The target is a HicA family toxin from a type II toxin-antitoxin system in a Chloroflexota bacterium. The binder is a 125-residue nanobody.

Target sequence, possibly one domain of the protein: MPRRPRVTGRKVAKVLEKAGFILSRTRGSHHIYRHPESGRRVTVPVHRGRIIPPGTLANILRQAGLNWEDFEGLL

Starting nanobody: EVQLQASGGGFVQPGGSLRLSCAASGYTSGILAMGWFRQAPGKEREFVSAIGVRLFPGTYYADSVKGRFTISRDNSKNTVYLQMNSLRAEDTATYYCAPARIYRNLADESNYDYWGQGTQVTVSS

Predicted structure:
């Protein structure tokens, strides 16, 4: 069972940027990232200092095409 | 720590072919791309080719090798390959592979860590 790090949306955004995603737009608390080469699109809920729920984080990684080990290695 | 093993070098005549391999082991978490660089005696190390690994798309080539070299990967083995065809004397160098934990500007060697031993490629009559 992979580990589930406790991270904010801001930390997730930094990981996405390392993976080549670019902030495309913001809609309220939803920051939308796109990868210019793959076309992948990832929506990150960003709330003041709050930890992203585990199910939401899992969805983000699936959308980004990242596995848990690589996510942890990018933190 | 990550360990990278480059292999497959040798002596070849102009016009010949070689296939280099780069196998990654140890701490591979967060590696997003693998790059090949080369250094000939008296010259600076230069970018050759790079490929995204796992679910990251993209292959990249220096202009001097486009159309002659092909980079590929084996998703099951943490291994990348560089097929070098139509080799020229100018391709003579030590070839190094290195990992990147950033998927941007993959021709920039400052984005790569851990430079292992290279493998020698010599193209001569």
């Amino acid at each position: 069972m992979p580990r589930r790090p406790r991270v904010t949306g801001r930390k997730v955004a930094k990981v996405l940027e390392k993976a080549g995603f670019i902030l495309s737009r913001t809609r309220g608390s939803h920051h939308i990232y796109r990868h210019p080469e793959s076309g992948r699109r990832v929506t990150v809920p960003v709330h003041r200092g709050r930890i992203i729920p585990p199910g939401t984080l899992a969805n983000i990684l699936r959308q980004a095409g990242l596995n848990w080990e690589d996510f942890e290695g990018l933190l | 720590e990550v360990q990278l093993q480059a292999s497959g070098g040798g002596f070849v005549q102009p016009g010949g072919s070689l296939r280099l391999s780069c196998a990654a082991s140890g701490y591979t978490s967060g590696i997003l791309a693998m790059g090949w660089f080369r250094q000939a005696p008296g010259k600076e190390r230069e970018f050759v080719s790079a490929i995204g690994v796992r679910l990251f798309p993209g292959t990249y080539y220096a202009d001097s090798v486009k159309g002659r070299f092909t980079i590929s990967r084996d998703n099951s083995k943490n291994t990348v390959y560089l097929q070098m065809n139509s080799l020229r004397a100018e391709d003579t160098a030590t070839y190094y592979c290195a990992p990147a934990r950033i998927y941007r500007n993959l021709a920039d060697e400052s984005n790569y860590d851990y430079w292992g031993q290279g493998t020698q490629v010599t193209v001569s009559s």

The site on the target combines a hydrophobic patch (A19, L66, L74), an acidic helical stretch (D70 and its neighbours) and a loop carrying E37 and S38. Every structure and binding effect described here is inferred by computation, not observed in an experiment.

At the start, the nanobody's CDR1 loop meets target D70, A19 and L74. CDR2 stretches from target D70 to S38, while CDR3 lies against target K18, A19, H35 and E37. Numbering is sequential along each chain, with no antibody scheme. All substitutions are in the binder, and each variant is built from and compared with the best design so far, the incumbent.

## Variant 1: G30K, L32E, R54G

Is combining G30K, L32E and R54G harmful or helpful to the complex?

Prediction: Very harmful.

In the incumbent, G30's backbone hydrogen-bonds to target D70, L32 rests against target A19 and L74, and R54 forms a salt bridge with target D70. The variant has no reliable pose. Putting a charge on the hydrophobic patch is a plausible cost, but the three effects cannot be separated.

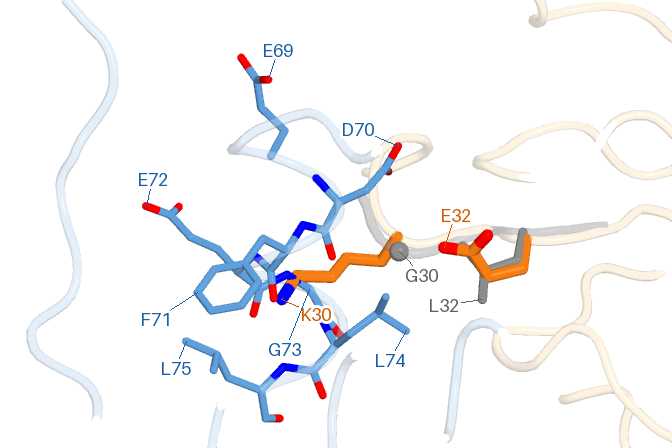
G30K and L32E overlaid on the earlier pose near target D70 and L74, with old side chains gray, new ones orange and target residues blue. Dashes in these pictures mark polar contacts in a single prediction; some don't hold up in repeat predictions, and the text doesn't count them.

## Variant 2: F56I

Does the F56I variant bind less or more avidly than the incumbent?

Prediction: Less avidly.

F56, in CDR2, lies against target A19 and L66. With isoleucine, the binder cannot be placed confidently. Both residues are hydrophobic, so the ring's reach or flat shape may matter.

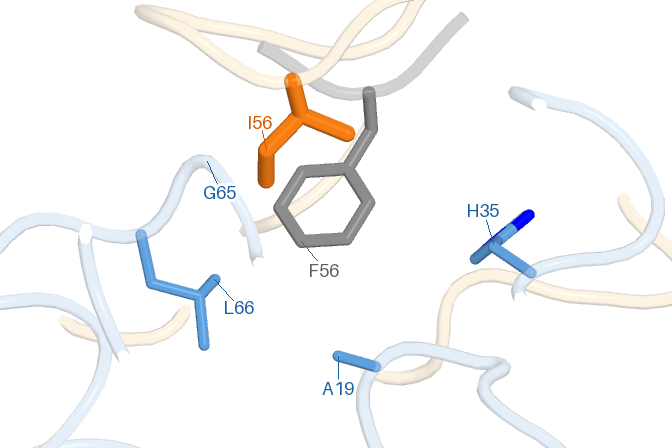
F56I beside target A19, H35 and L66.

## Variant 3: R104Q

Is R104Q expected to increase affinity?

Prediction: No; little change is expected.

R104, in CDR3, only grazes target E17. Glutamine gives up the charge and hydrogen-bonds to that residue's backbone, with no evident net benefit. R104 stays.

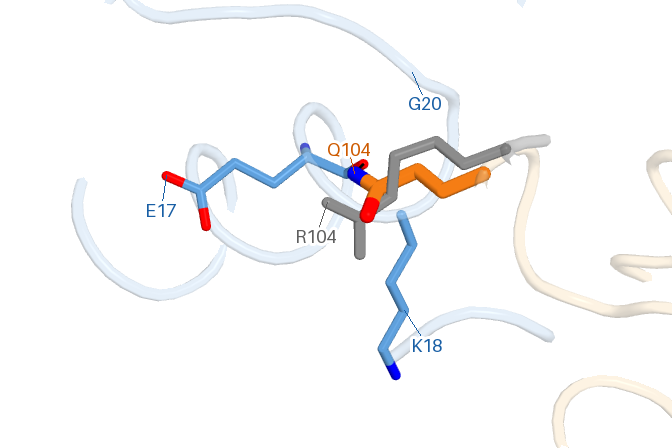
R104Q near target E17, K18 and G20.

## Variant 4: S29R

Should S29R go into the affinity-maturation round?

Prediction: Yes; it improves modelled binding.

S29, in CDR1, only skims target E69, D70 and G73. The longer arginine lies against target E69 and forms a salt bridge with target E72. Reach and positive charge appear to suit this acidic helix, and the variant becomes the incumbent.

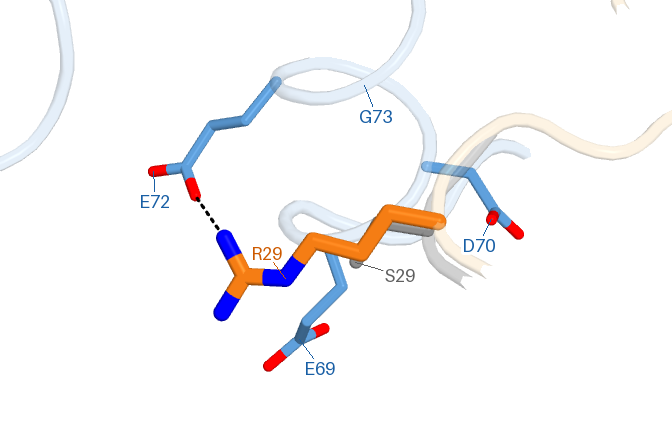
S29R beside target E69, D70 and E72.

## Variant 5: Y103R

Should the Y103R variant bind worse than the incumbent?

Prediction: Yes, weaker binding is expected.

Y103, in CDR3, packs against target A19, H35 and E37, hydrogen-bonds to that glutamate, and pairs backbone to backbone with target K18. Arginine keeps the backbone bond and the A19 contact and forms a salt bridge with target E37, while binder F56 gains contact with target S38. Packing against target H35 and E37 disappears, however, suggesting that a charge pair cannot replace tyrosine's fit.

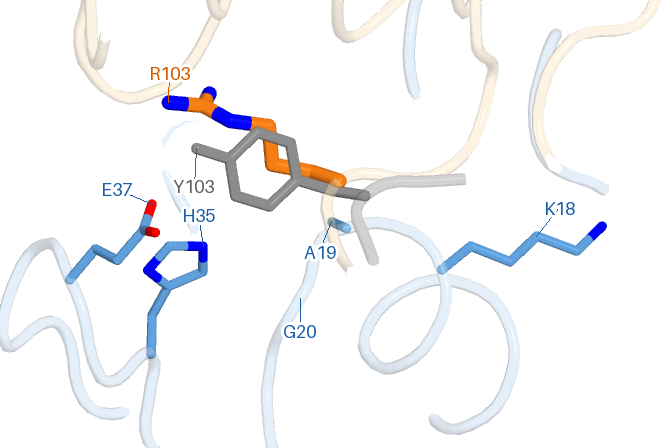
Y103R among target K18, A19, H35 and E37.

## Variant 6: F56I with R29

With R29 in place, is F56I harmful or helpful to the complex?

Prediction: Harmful.

In this incumbent, F56 sits against target A19 and H35. Isoleucine loses both contacts and merely brushes target L66, as might be expected of a side chain too short to fill the ring's space.

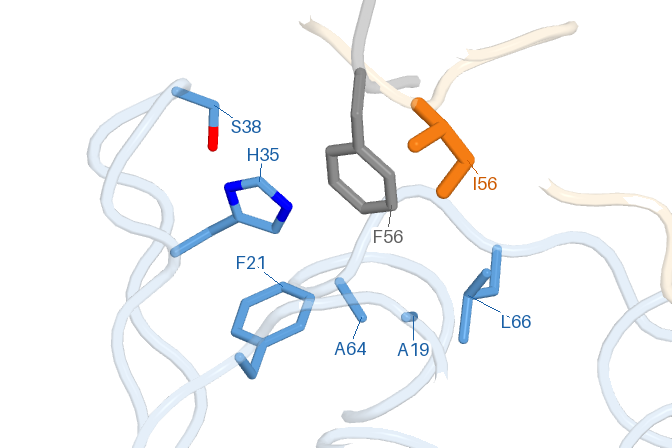
F56I with target A19, H35 and L66.

## Variant 7: G30I

Is G30I expected to raise affinity?

Prediction: No; a decrease is expected.

G30 hydrogen-bonds to target D70 through its backbone, and the variant yields no dependable pose. Glycine may allow a close approach or backbone shape that a bulky residue cannot.

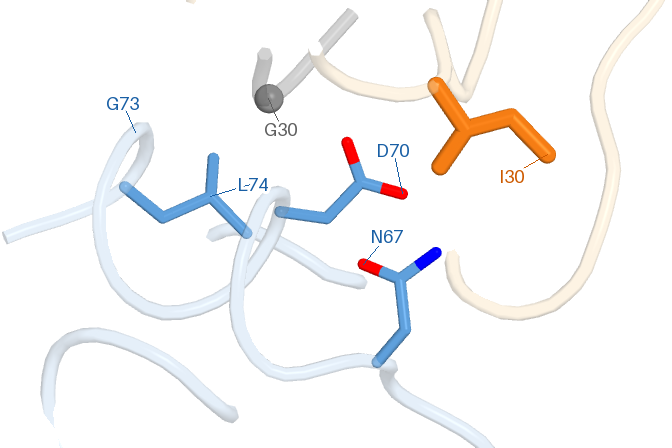
G30I overlaid on the earlier pose near target N67, D70 and L74.

## Variant 8: G58N

Does G58N belong in the affinity-maturation round?

Prediction: Optional; modelled binding seems unaffected.

G58, in CDR2, hardly reaches target E37, whereas asparagine hydrogen-bonds to it. That bond may only repay the cost of displacing water from both partners. The substitution is not carried forward.

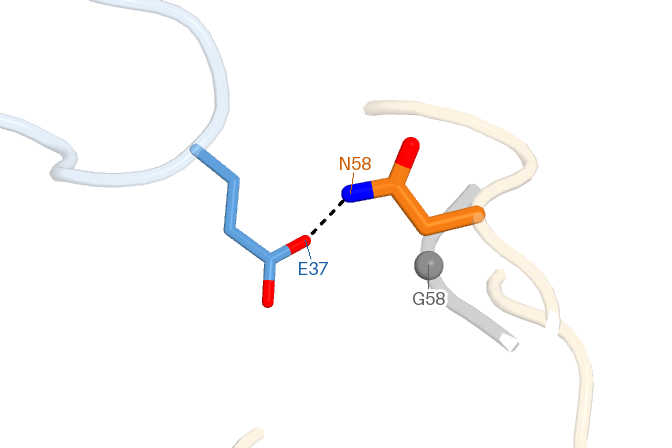
G58N beside target E37.

## Variant 9: L32V

Should the L32V variant bind worse than the incumbent?

Prediction: Yes, far worse.

L32, in CDR1, contacts target A19 and L74. Valine is one carbon shorter and may fail to span them, although the variant's pose is too uncertain to tell.

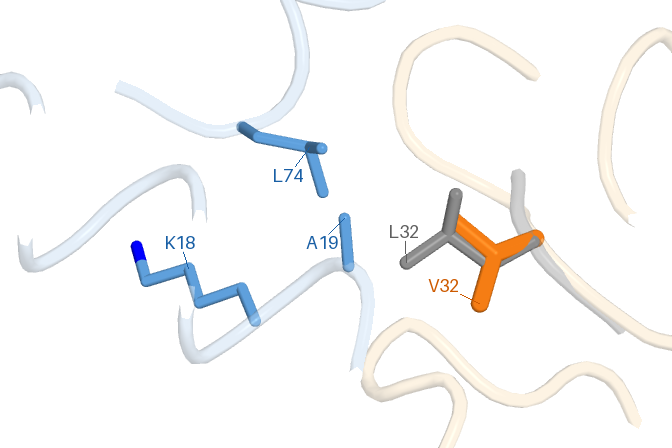
L32V near target K18, A19 and L74.

## Variant 10: L32I

Is L32I harmful or helpful to the complex?

Prediction: Very harmful.

Isoleucine matches leucine's size, yet no trustworthy arrangement replaces the packing against target A19 and L74. Both isoleucine and valine branch next to the backbone, which suggests that this position is sensitive to shape.

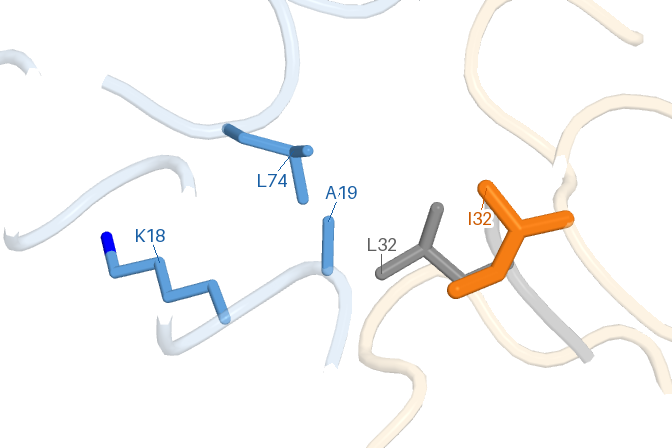
L32I near target K18, A19 and L74.

## Variant 11: R29S, I31A, I102N

Does the variant with R29S, I31A and I102N bind less or more avidly than the incumbent?

Prediction: Much less avidly.

These substitutions remove the arginine that pairs with target E72, trim I31 beside target D70, and put a polar group where CDR3's I102 leans on target K18. No convincing pose emerges. Undoing S29R probably contributes, but each substitution's share is unknown.

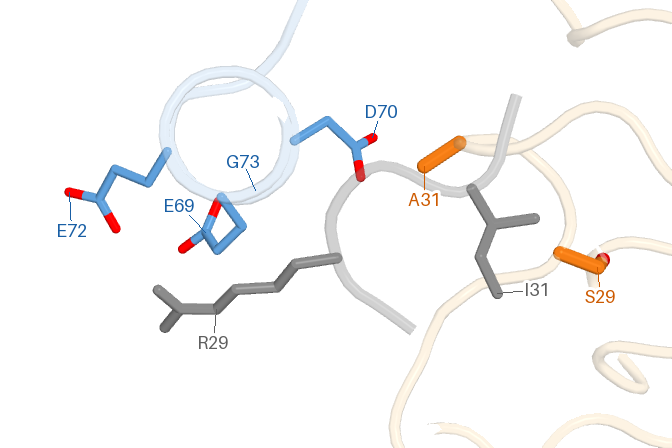
R29S and I31A overlaid on the earlier pose near target E69, D70 and E72.

## Variant 12: V53L, I102E, Y103F

Are V53L, I102E and Y103F together expected to increase affinity?

Prediction: No; a large decrease is expected.

V53, in CDR2, has no consistent target contact, while I102 meets target K18 and Y103 hydrogen-bonds to target E37. Glutamate could in principle pair with the lysine, but there is no reliable pose to support that. Lost hydrophobic packing or the missing tyrosine hydroxyl might contribute.

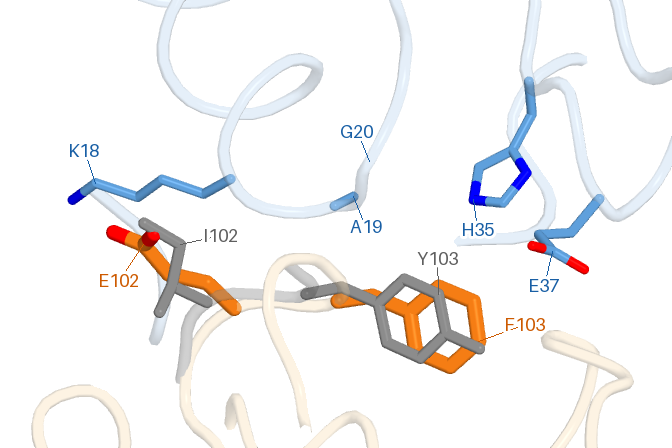
Y103F and I102E near target K18, H35 and E37.

## Variant 13: T28K

Should T28K go into the affinity-maturation round?

Prediction: No; it undermines modelled binding.

T28, in CDR1, makes only glancing contact with target D70, and the lysine variant has no well-defined pose. The contacts do not explain the loss, but positive charge near the acidic helix is evidently no guarantee of improvement.

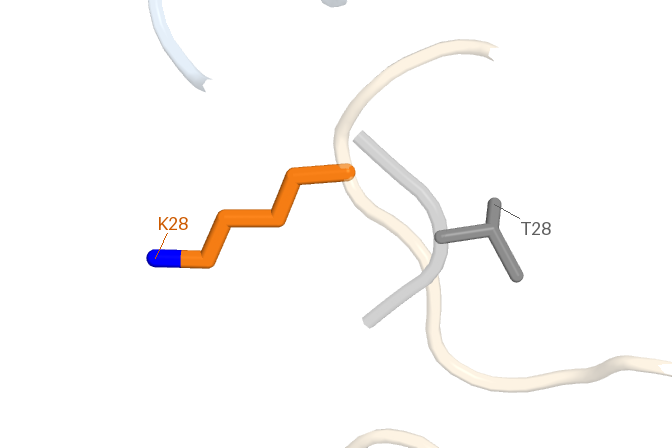
T28K overlaid on the earlier pose, with no target residue close enough to draw.

## Variant 14: R54Y

Should the R54Y variant bind worse than the incumbent?

Prediction: No, about the same.

Tyrosine gives up R54's packing and salt bridge with target D70 and only brushes target N67. That salt bridge therefore seems dispensable, although the incumbent is unchanged.

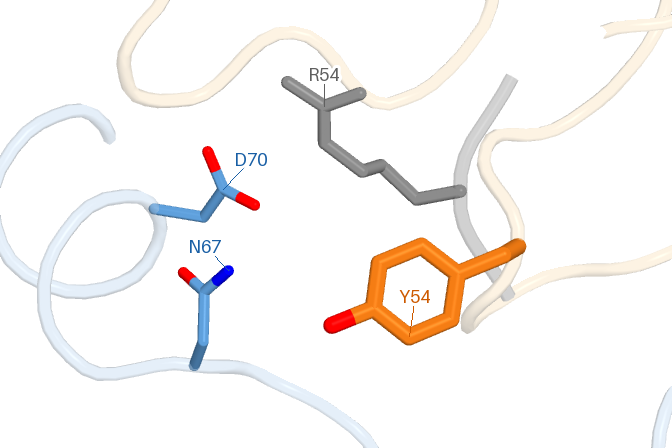
R54Y beside target N67 and D70.

## Variant 15: R29I

Is R29I harmful or helpful to the complex?

Prediction: Very harmful.

R29 lies against target E69 and pairs with target E72. Isoleucine cannot form that salt bridge, and the pose becomes uncertain. A branched, greasy side chain may suit this acidic surface even less than the original serine does.

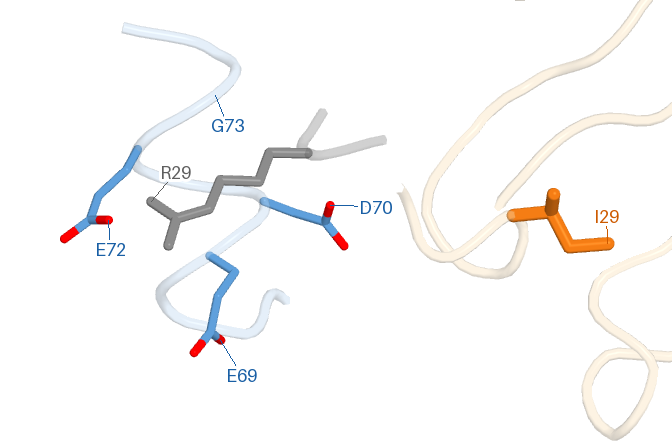
R29I overlaid on the earlier pose near target E69 and E72.

## Variant 16: I31V, R54T, G58L

Does the variant with I31V, R54T and G58L bind less or more avidly than the incumbent?

Prediction: More avidly.

V31, like the isoleucine before it, only grazes target D70. T54 loses the salt bridge to that aspartate and lightly touches target G65 and L66. L58 packs against target E37 and S38, where glycine offers almost nothing.

Elsewhere, binder L55 gains a backbone hydrogen bond with target G65, F56 gains packing against target R40 and A64, and Y103 loses its hydrogen bond to target E37. CDR2 appears to fit more snugly, though no single substitution can take the credit. All three enter the new incumbent.

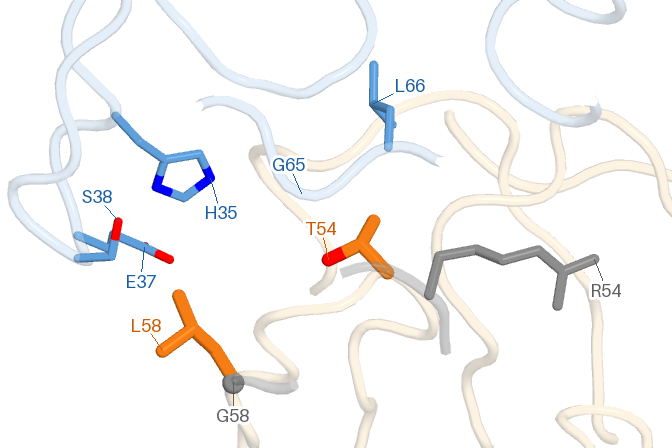
G58L and R54T near target E37, S38, G65 and L66, with the old binder overlaid on the new pose.

## Variant 17: T54V, F56M, Y103L

Are T54V, F56M and Y103L together expected to raise affinity?

Prediction: No; a large decrease is expected.

T54 loses its hydroxyl, and two rings disappear: F56, which now meets target R40, A64 and G65, and Y103, which rests on target A19. The binder cannot be positioned reliably. Losing the rings is a likely cause, given the single substitutions at those positions, but T54V may also contribute.

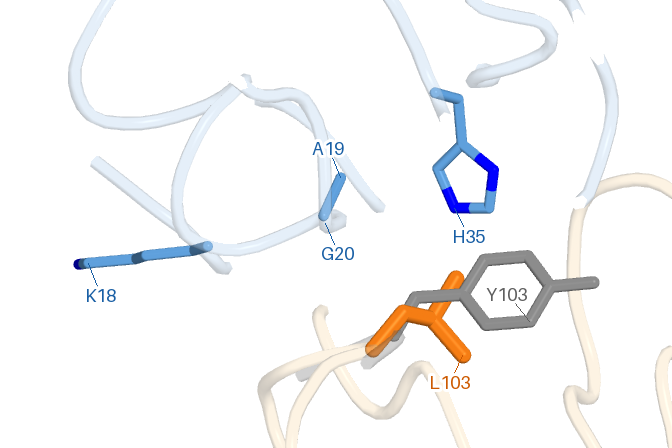
Y103L near target K18, A19 and H35.

## Variant 18: Y103F

Does Y103F belong in the affinity-maturation round?

Prediction: No; it weakens modelled binding.

Phenylalanine keeps the backbone bond to target K18 and the contact with target A19, and adds packing against target H35. The losses appear in CDR2, where L55's backbone bond to target G65 goes, along with F56's packing against target A64 and G65. The incumbent already lacks Y103's hydrogen bond to target E37, so the hydroxyl may matter indirectly, through how the loops sit.

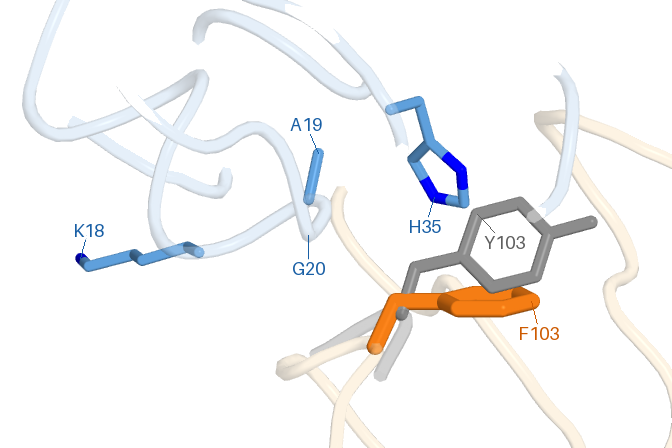
Y103F beside target K18, A19 and H35.

## Variant 19: V31R

Should the V31R variant bind worse than the incumbent?

Prediction: No, it is expected to bind better.

V31 scarcely reaches target D70. R31 packs against that aspartate, forms a salt bridge with it and hydrogen-bonds to it through the binder's backbone, while also bonding to the backbone of target G65. Length and charge again appear to suit the acidic helix.

The pose shifts too. R29 gains packing against target E72, T54 settles against target G65, and Y103's backbone bonds to target H35. Meanwhile, G30 loses its bond to target D70, and L32 its packing against target A19 and L74. This variant becomes the incumbent.

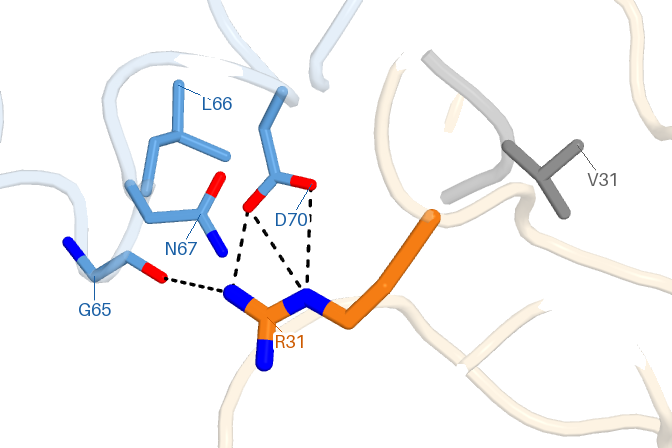
V31R with target G65, N67 and D70.

## What this target wants

The best design overall carries S29R, I31R (by way of valine), R54T and G58L. It is predicted to bind far better than the start, with moderate confidence in its modelled interface.

Final nanobody: EVQLQASGGGFVQPGGSLRLSCAASGYTRGRLAMGWFRQAPGKEREFVSAIGVTLFPLTYYADSVKGRFTISRDNSKNTVYLQMNSLRAEDTATYYCAPARIYRNLADESNYDYWGQGTQVTVSS

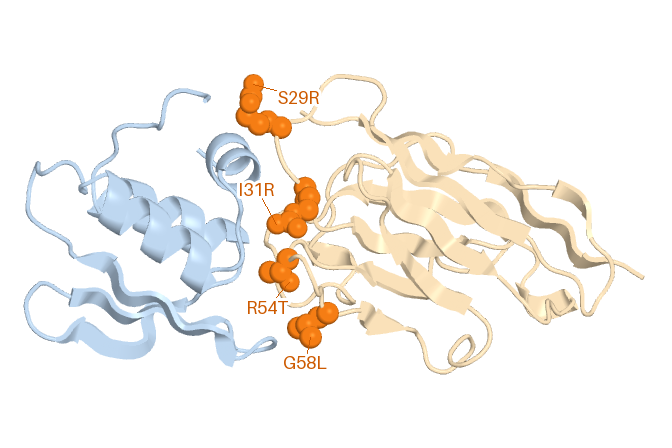
The final complex, with the target pale blue, the binder pale orange and side chains that differ from the start shown as orange spheres.

The predictions favor long, positive side chains aimed at the acidic helix, with binder R29 pairing with target E72 and R31 with target D70. Placement matters, since lysine at binder position 28 fares worse and arginine at 54 is replaceable.

On the other side of the site, they favor tyrosine at binder position 103, resting on target A19 and L74 with its backbone bonded to target K18 and H35. Binder L58 covers target E37 and S38, although its benefit is never isolated. Framework Y60 and the backbone of CDR3's N105 hydrogen-bond to target E37, and binder R104 lies against target G20, I22 and P36.

The predictions also favor keeping the binder's G30, L32 and aromatic F56, with the caveat that these are tested only before the pose shifts and are not among the final model's main contacts. They argue against isoleucine at 29, 30 or 56, branching next to the backbone at 32, and replacing Y103, even with phenylalanine. An extra hydrogen bond or salt bridge is not enough by itself: the predicted gains come when new polar contacts arrive together with new packing.